Designing a nanobody against a Clostridiaceae DUF2202 protein

A tyrosine surrounded by acidic side chains marks this largely helical site on the target, a DUF2202 domain-containing protein from Clostridiaceae. The binder is a nanobody of 115 residues. Every structure and binding effect described here is computed rather than measured.

Target sequence: MYGAIRSKLDNDLTLEKMLIYAIEDEYLARTEYELALKSLGDEKPFNSIINSEVHHINWLKELLQKYNIPIPEDRSYEFLKMPSSLDEALEYGIHAEIENIEMYERFLSHSLPEDVQEVFKKLRDSSKGHLLVLKNRKEKI

Starting nanobody: QLQLVESGGGLVQAGGSMRLSCAASRNIARYFFGWHRQAPGKQRELVAKIGEYFTDYADSVKGRFTISRDNTKNTVYLQMNSLKVEDTAVYYCAAWDYRSIDDYWGQGTQVTVSS

Modelled complex:
Amino acid sequence: MYGAIRSKLDNDLTLEKMLIYAIEDEYLARTEYELALKSLGDEKPFNSIINSEVHHINWLKELLQKYNIPIPEDRSYEFLKMPSSLDEALEYGIHAEIENIEMYERFLSHSLPEDVQEVFKKLRDSSKGHLLVLKNRKEKI
Amino acid sequence: QLQLVESGGGLVQAGGSMRLSCAASRNIARYFFGWHRQAPGKQRELVAKIGEYFTDYADSVKGRFTISRDNTKNTVYLQMNSLKVEDTAVYYCAAWDYRSIDDYWGQGTQVTVSS
């Protein structure tokens, strides 16, 4: 288990754990879109979304450093399947963004430092945007 | 956790048809499914896969095989038409979540195509 799915098993969320689950899930998102691009070529919307994920990871790295939490190694490639078609890649992305949004909604129900709360809100809202873009692309197929 | 049971295999003459079934022990809505096959002395190969909104096929079976799912029956099917001797293999049903390292596999069902 890794990222958002792993966080669902944790009934004792702390700031450190939430930051670790968050960066794990952003690592997963980057790798998932990377695999889609490897399989399908320079395909919309994956080529745009992946740039966003790099920024998300950097925001979380800054928070981890601020709170003296070691930045975890990216192990996301261990948890992902290579998609073989555009439809498959879109379906994986839609599921991923839904899980990511649900994770941040749960984290935001906890007491958080203001800076963490603001980053989690931005990440959740970005994933809502990604979800809409993926669903719109899926509808044109 | 998820149990998969294949059925429907057996002996069939070349040019014939056969339908394989894969019954799942619980709700399948979140899972992706694949049919794989392994002929004697060969590596296991993907034949077809299906999600909620996609299907995909190996080139060797395109136009002859059709994968489908019935979420109300928790069952995945492989309809095999125009069977050839080279389709002879043990056929396995597999399932996965998009972000799980654990794949679930059935025990397999033998398909034998005689000339």

Residues are numbered sequentially along each chain, without an antibody numbering scheme. In the starting model, the target's Tyr92 meets the binder loops CDR1 and CDR3, while CDR2 lies along target residues Ser84 to Glu91. Each step makes one or two swaps in the parent, meaning the best design so far.

1. Does Arg99Phe/Asp103Ile leave predicted binding unchanged? In the parent's CDR3, Arg99 forms salt bridges with target Asp25 and Glu32 and rests against Ile5, Leu28 and Leu80, while Asp103 pairs with target Lys81. No, predicted binding drops sharply, and the parent stays. The variant cannot be placed reliably on the target, so its contacts are unknown. Replacing two charged partners with hydrophobic groups is a plausible cause, though this step cannot divide the blame.

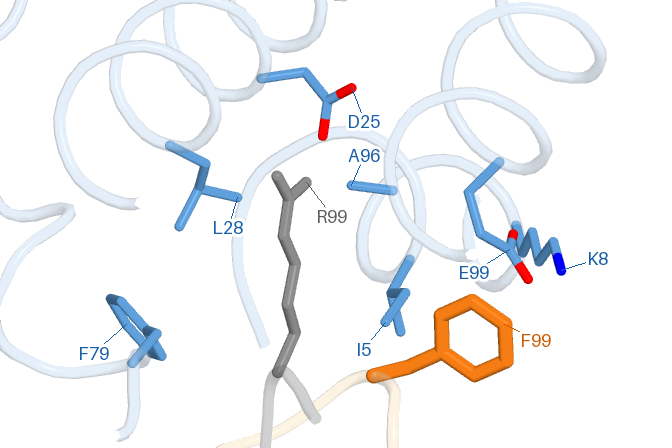
Arg99Phe, with the variant laid onto the parent's pose, shows the old side chain in gray, the new one in orange and target residues including Ile5, Asp25 and Leu28 in blue. In every panel, a dashed line is a polar contact in that particular model; some don't hold up in repeat predictions, and the text doesn't count them.

2. Does Asp56Asn/Asp97Glu raise, lower or preserve predicted binding? Asp56 in CDR2 only grazes target Ser84, and Asp97 in CDR3 has no lasting contact. The pair raises it greatly, and both swaps are carried forward. Asn56 hydrogen-bonds to target Ser84, Ser85 and Glu88, while Glu97 still has no steady partner. Binder Tyr98 gains hydrogen bonds to target Glu32 and the Tyr92 backbone, and binder Trp96 loses its bond to Tyr92. A neutral amide can donate a hydrogen bond to Glu88 where a carboxylate would be repelled, which may explain the gain, although an indirect effect of Glu97 remains possible.

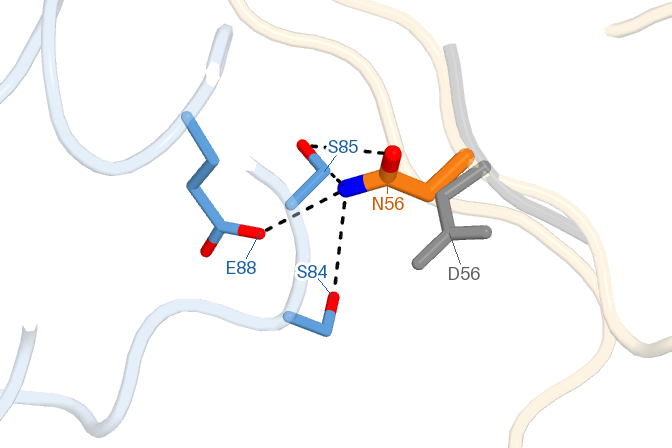
Asp56Asn is shown with target Ser84, Ser85 and Glu88.

3. What happens when the binder carries Asn56Asp/Tyr98Asp? Asn56 has the bonds just described, and Tyr98 lies against target Tyr92, His95 and Ala96, bonding to Glu32 and the backbone of Tyr92 and Ala96. Predicted binding deteriorates badly, so neither swap is kept. Asp56 retains only the bond to Ser84 and sits near Glu88, while Asp98 packs only against Tyr92 and sits near Glu32. Both probably suffer from bringing negative charge to an acidic surface, and position 98 also gives up its ring.

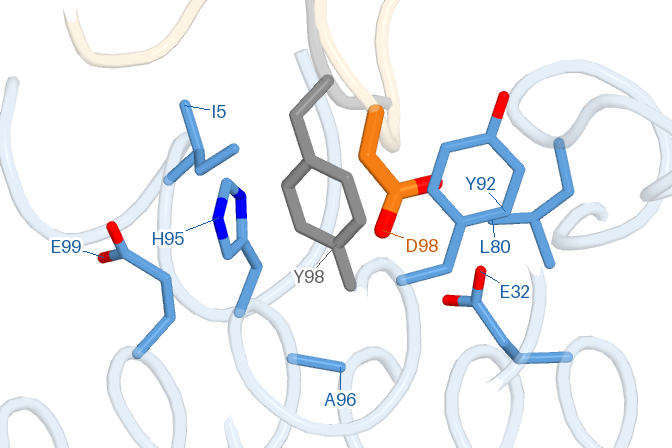
Tyr98Asp is shown with target residues including Glu32, Tyr92, His95 and Ala96.

4. How does predicted affinity change with Phe54Trp? Phe54 in CDR2 rests on target Asp87, Glu88 and Glu91. Predicted affinity falls steeply, and the parent stands. Trp54 touches the same residues and adds a hydrogen bond to Glu91, but binder Tyr53 loses its backbone bond to Glu91, and binder Asn56 loses its bonds to Ser85 and Glu88. The larger ring seems to unsettle its neighbors, costing more than its own new bond provides.

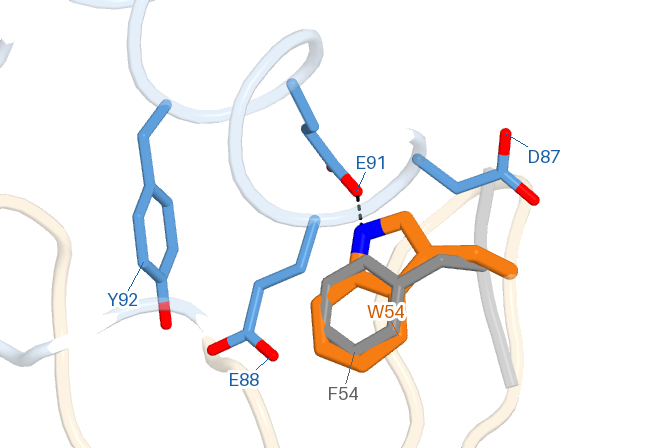
Phe54Trp is shown with target Asp87, Glu88, Glu91 and Tyr92.

5. Does Asp103Val leave predicted binding unchanged? Asp103 makes the salt bridge to target Lys81. Yes, predicted binding is about the same, and the parent is retained. Val103 makes no consistent contact, so the bridge appears to be worth little, as is common for charge pairs that compete with water. In hindsight, this points to Arg99Phe as the likelier problem in step 1.

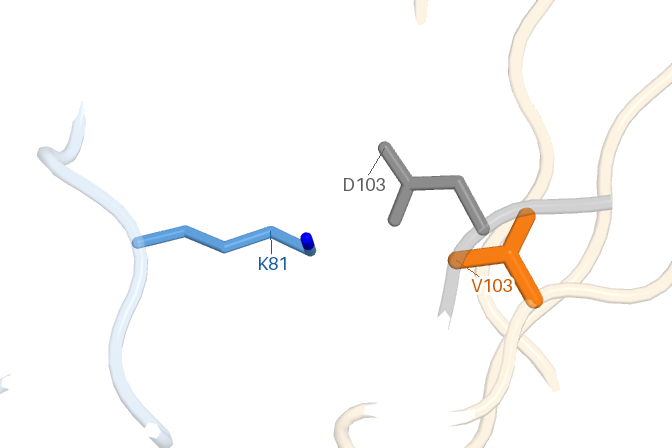
Asp103Val is shown with target Lys81.

6. Does Phe54Tyr/Trp96Arg raise, lower or preserve predicted binding? Phe54 covers target Asp87, Glu88 and Glu91, and Trp96 in CDR3 leans on target Lys81. The pair lowers it greatly and is dropped. No dependable bound arrangement emerges, so contacts cannot explain the result. Arginine might be repelled by Lys81, or the added hydroxyl might fit poorly at position 54.

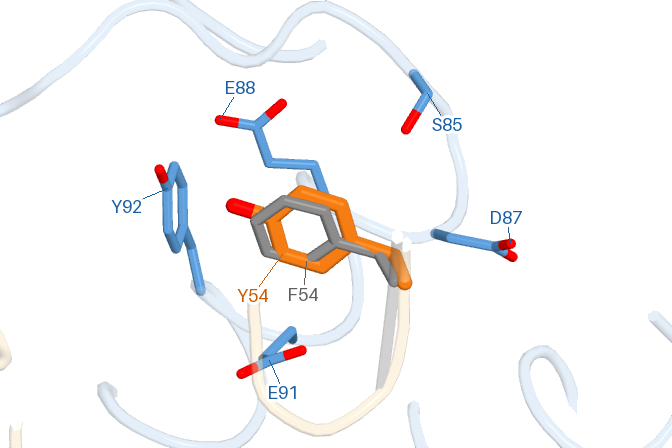
Phe54Tyr, with the variant laid onto the parent's pose, is shown with target residues including Asp87, Glu88 and Glu91.

7. What happens when CDR3 carries Ser100Val/Ile101Asn? Ser100 brushes target Phe79, and Ile101 sits against target Glu78 and Phe79. Predicted binding improves, and this variant becomes the parent. Val100 still only brushes Phe79, while Asn101 packs against Phe79 without the contact to Glu78. These contacts do not explain the gain, and neither swap can be credited alone.

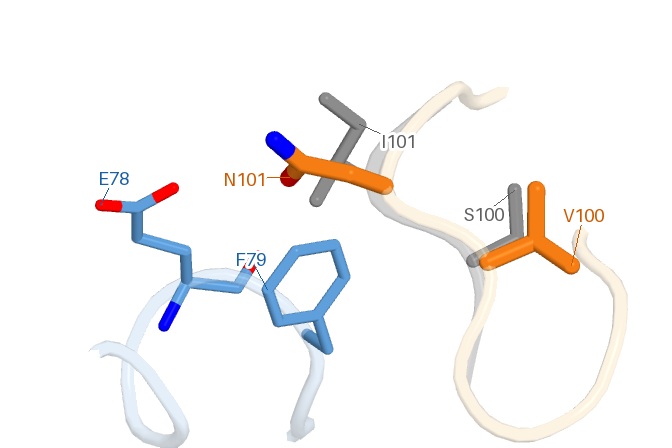
Ser100Val/Ile101Asn is shown with target Glu78 and Phe79.

8. How does predicted affinity respond to Tyr98Phe? Tyr98 packs against target Tyr92, His95 and Ala96, with hydrogen bonds to Glu32 and the backbone of Tyr92 and Ala96. Predicted affinity rises, and the swap is kept. Phe98 lacks those bonds but keeps the packing and extends it to target Glu99. Binder Asn101 also gains packing against target Glu78 and a bond to its backbone. The hydroxyl's bonds may not have repaid the cost of taking it out of water, and the plain ring may let the loop settle better.

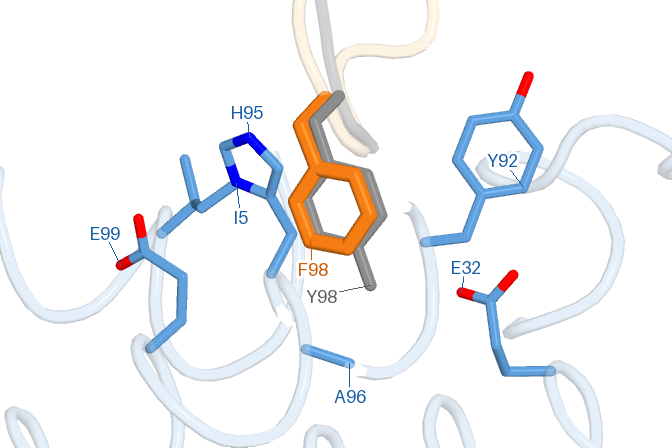
Tyr98Phe is shown with target residues including Glu32, Tyr92, His95, Ala96 and Glu99.

9. Does Gly51Tyr/Asn56Ser leave predicted binding unchanged? In CDR2, Gly51 hardly reaches target Glu91, while Asn56 rests on target Ser84 and bonds to Ser85 and Glu88. No, predicted binding goes down a long way, and the parent stays. The model gives no trustworthy placement from which to read contacts. A bulky ring may not fit where glycine sits, and serine may be too short to replace the amide's bonds.

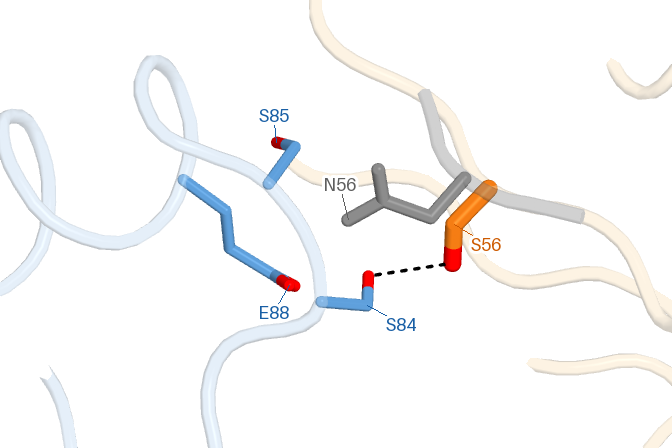
Asn56Ser is shown with target Ser84, Ser85 and Glu88.

10. Does Tyr53Phe/Asp103Ser raise, lower or preserve predicted binding? Tyr53 in CDR2 bonds through its backbone to target Glu91 and lies against Glu91 and Lys138, while Asp103 pairs with target Lys81. The pair roughly preserves it and is not adopted. Phe53 keeps those contacts and adds target Ile94, whereas Ser103 scarcely meets Lys81. Binder Phe54 gains a backbone bond to Glu91, but binder Lys49 loses its bond to the target's Met82 backbone, and Asn101 loses its packing on target Glu78. The hydroxyl and the salt bridge both look dispensable, although small effects could be cancelling.

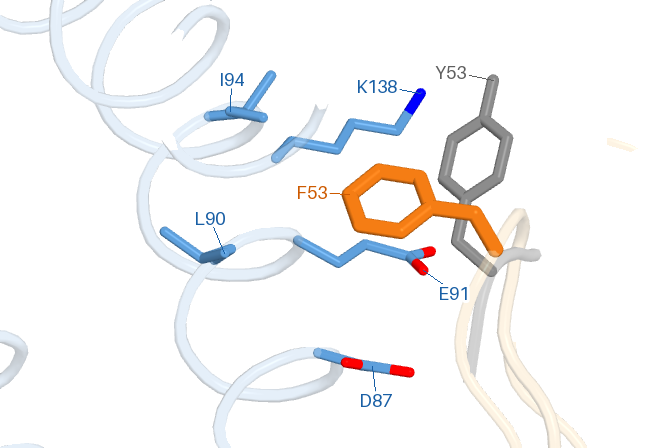
Tyr53Phe is shown with target residues including Glu91, Ile94 and Lys138.

11. What happens when the binder carries Glu52Lys/Arg99Asn? Glu52 in CDR2 makes a backbone bond to target Glu91, with the two negative charges close together. Arg99 bridges to target Asp25 and Glu32 and lies along Leu28, Leu80 and Ala96. Predicted binding deteriorates severely, and the parent stands. Lys52 keeps the backbone bond without the repulsion, but Asn99 touches only Leu28, and binder Asn101 loses hold of target Glu78. Losing arginine's charge and reach probably outweighs any relief at position 52.

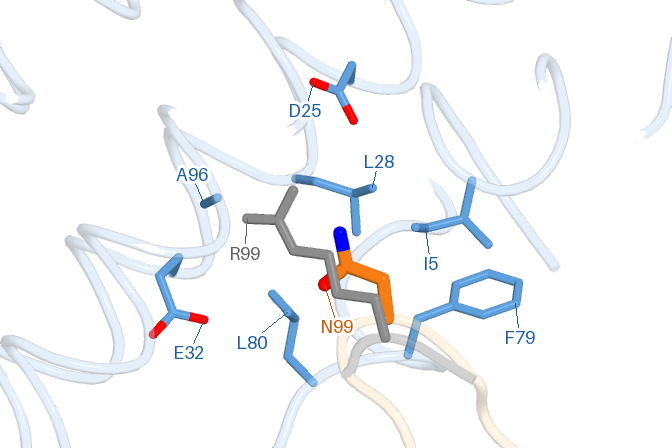
Arg99Asn is shown with target residues including Asp25, Leu28, Glu32 and Leu80.

12. What change in predicted affinity follows Phe54Val/Phe98Tyr? Phe54 now contacts target Asp87, Glu88, Glu91 and Tyr92, and Phe98 contacts target Tyr92, His95, Ala96 and Glu99. Predicted affinity falls sharply, so both swaps are discarded. The variant has no well-defined position on the target. It differs from the design of step 7 only by Val54, which implicates that swap: a short, branched side chain probably cannot cover the helix as the ring does.

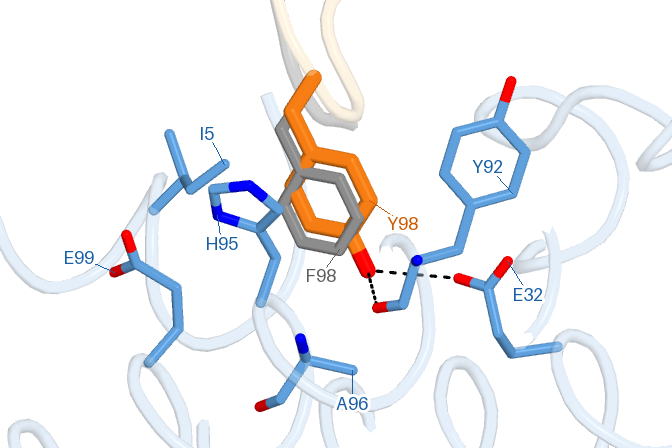
Phe98Tyr is shown with target residues including Tyr92, His95, Ala96 and Glu99.

13. Does Asn101Asp/Asp103Ser leave predicted binding unchanged? Asn101 bonds to the backbone of target Glu78 and nestles against Glu78 and Phe79, while Asp103 pairs with target Lys81. No, predicted binding goes down, and the parent is retained. Asp101 only skims Phe79, and Ser103 has no steady partner. Binder Lys49 also loses hydrogen bonds to target Met82 and Ser84, as does binder Asn56 to Glu88. Since position 103 tolerates change in steps 5 and 10, the likelier cause is Asp101, whose side chain cannot donate a hydrogen bond and adds negative charge.

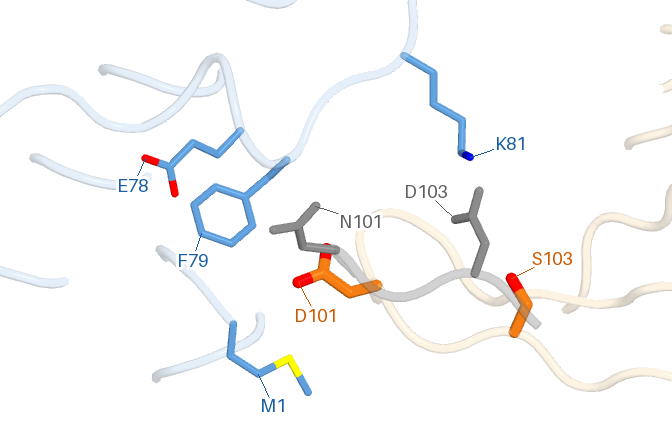
Asn101Asp/Asp103Ser is shown with target residues including Glu78, Phe79 and Lys81.

14. Does Phe54Gly/Phe98Tyr raise, lower or preserve predicted binding? Phe54 lies across target Asp87, Glu88, Glu91 and Tyr92, and Phe98 across target Tyr92, His95, Ala96 and Glu99. The pair lowers it greatly and is set aside. The modelled complex is too uncertain to give contacts. Gly54 is the only difference from the design of step 7, and it probably both removes the ring's packing and loosens CDR2.

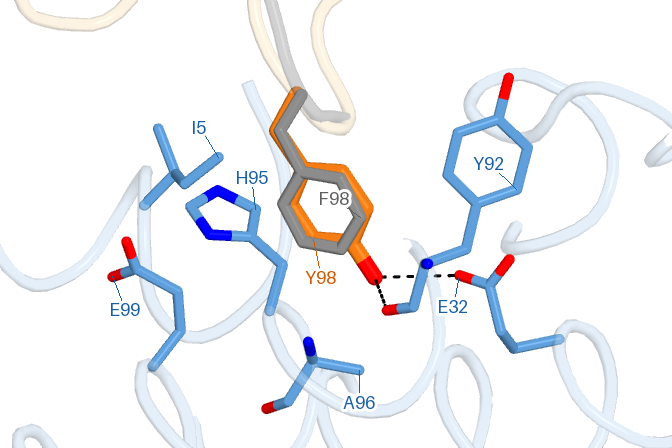
Phe98Tyr is shown with target residues including Ile5, Glu32, Tyr92 and His95.

15. What happens when the binder carries Trp96His/Asn101Ile? Trp96 leans on target Lys81, and Asn101 touches target Phe79 and Glu78, bonding to the latter's backbone. Predicted binding deteriorates, and the parent stays. His96 still meets Lys81, but Ile101 keeps only Phe79, and binder Lys49 no longer packs against target Glu88. The missing amide bond may matter, as may the smaller ring at position 96, and this step does not separate them.

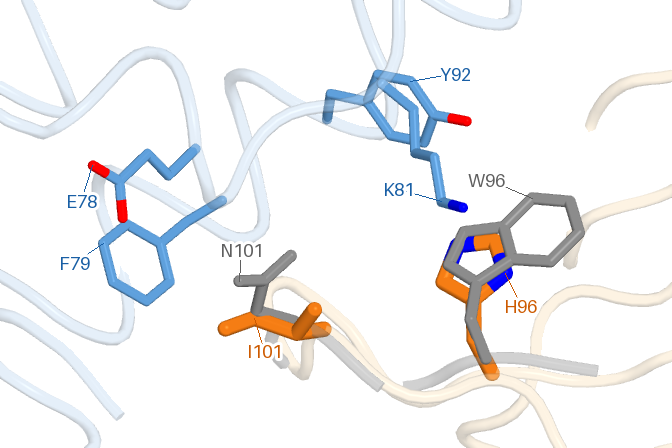
Trp96His/Asn101Ile is shown with target Glu78, Phe79, Lys81 and Tyr92.

16. How does predicted affinity change with Tyr53His/Asn101Phe? Tyr53 rests on target Glu91 and Lys138 and makes a backbone bond to Glu91, while Asn101 engages target Glu78 and Phe79. Predicted affinity falls, and neither swap is kept. His53 retains the backbone bond and Lys138 but loses the packing on Glu91, and Phe101 makes only glancing contact with Glu78 and Phe79. Either loss could account for the decline.

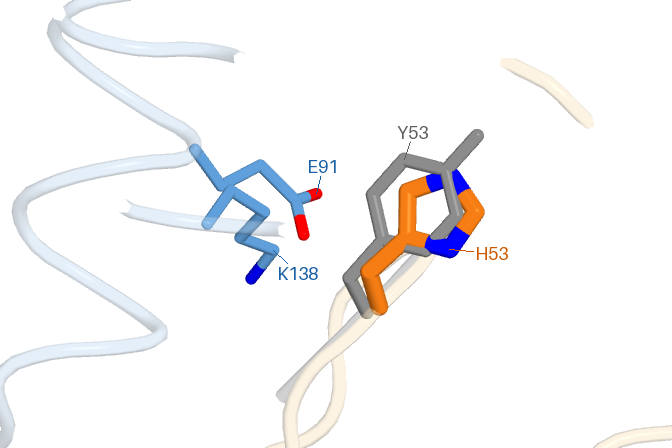
Tyr53His is shown with target Glu91 and Lys138.

The best design overall comes from step 8 and carries Asp56Asn/Asp97Glu/Tyr98Phe/Ser100Val/Ile101Asn. It is predicted to bind far better than the starting nanobody, and its interface is modelled with confidence.

Final nanobody: QLQLVESGGGLVQAGGSMRLSCAASRNIARYFFGWHRQAPGKQRELVAKIGEYFTNYADSVKGRFTISRDNTKNTVYLQMNSLKVEDTAVYYCAAWEFRVNDDYWGQGTQVTVSS

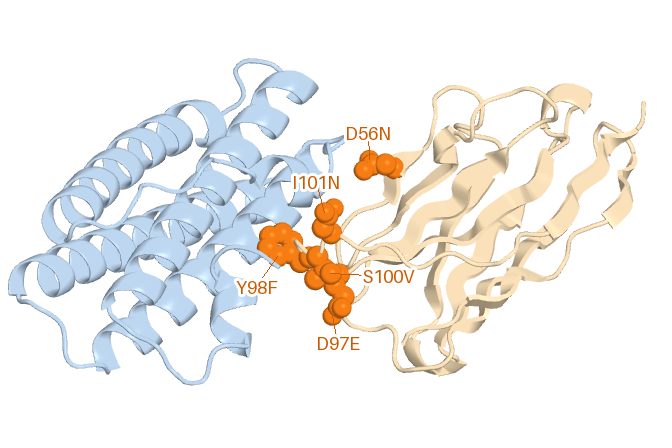
The whole final complex shows the target in pale blue, the binder in pale orange and the side chains that differ from the start as orange spheres.

For this target, the predictions favor two plain aromatic rings along the helix bearing Tyr92. At binder position 54, phenylalanine fares best, and every variant with a larger, smaller or hydroxylated replacement does much worse, though the tyrosine comes with a second swap. At position 98, phenylalanine beats tyrosine despite making fewer hydrogen bonds. Beside it, the predictions favor keeping Arg99, whose long, positive side chain reaches target Asp25 and Glu32.

Neutral amides appear to suit binder position 56, facing target Ser85 and Glu88, and position 101, facing the target's Glu78 backbone, although this evidence comes from paired swaps. Binder Phe32, against target Glu91 and Tyr92, and Lys49, paired with target Glu88, also line the interface but are untested. Position 53 appears to accept tyrosine or phenylalanine, Trp96 is safest left alone, and position 103 can do without its salt bridge. The predictions argue against new acidic side chains at binder positions 56, 98 and 101, and against extra bulk in CDR2 that disturbs the loop's existing hydrogen bonds.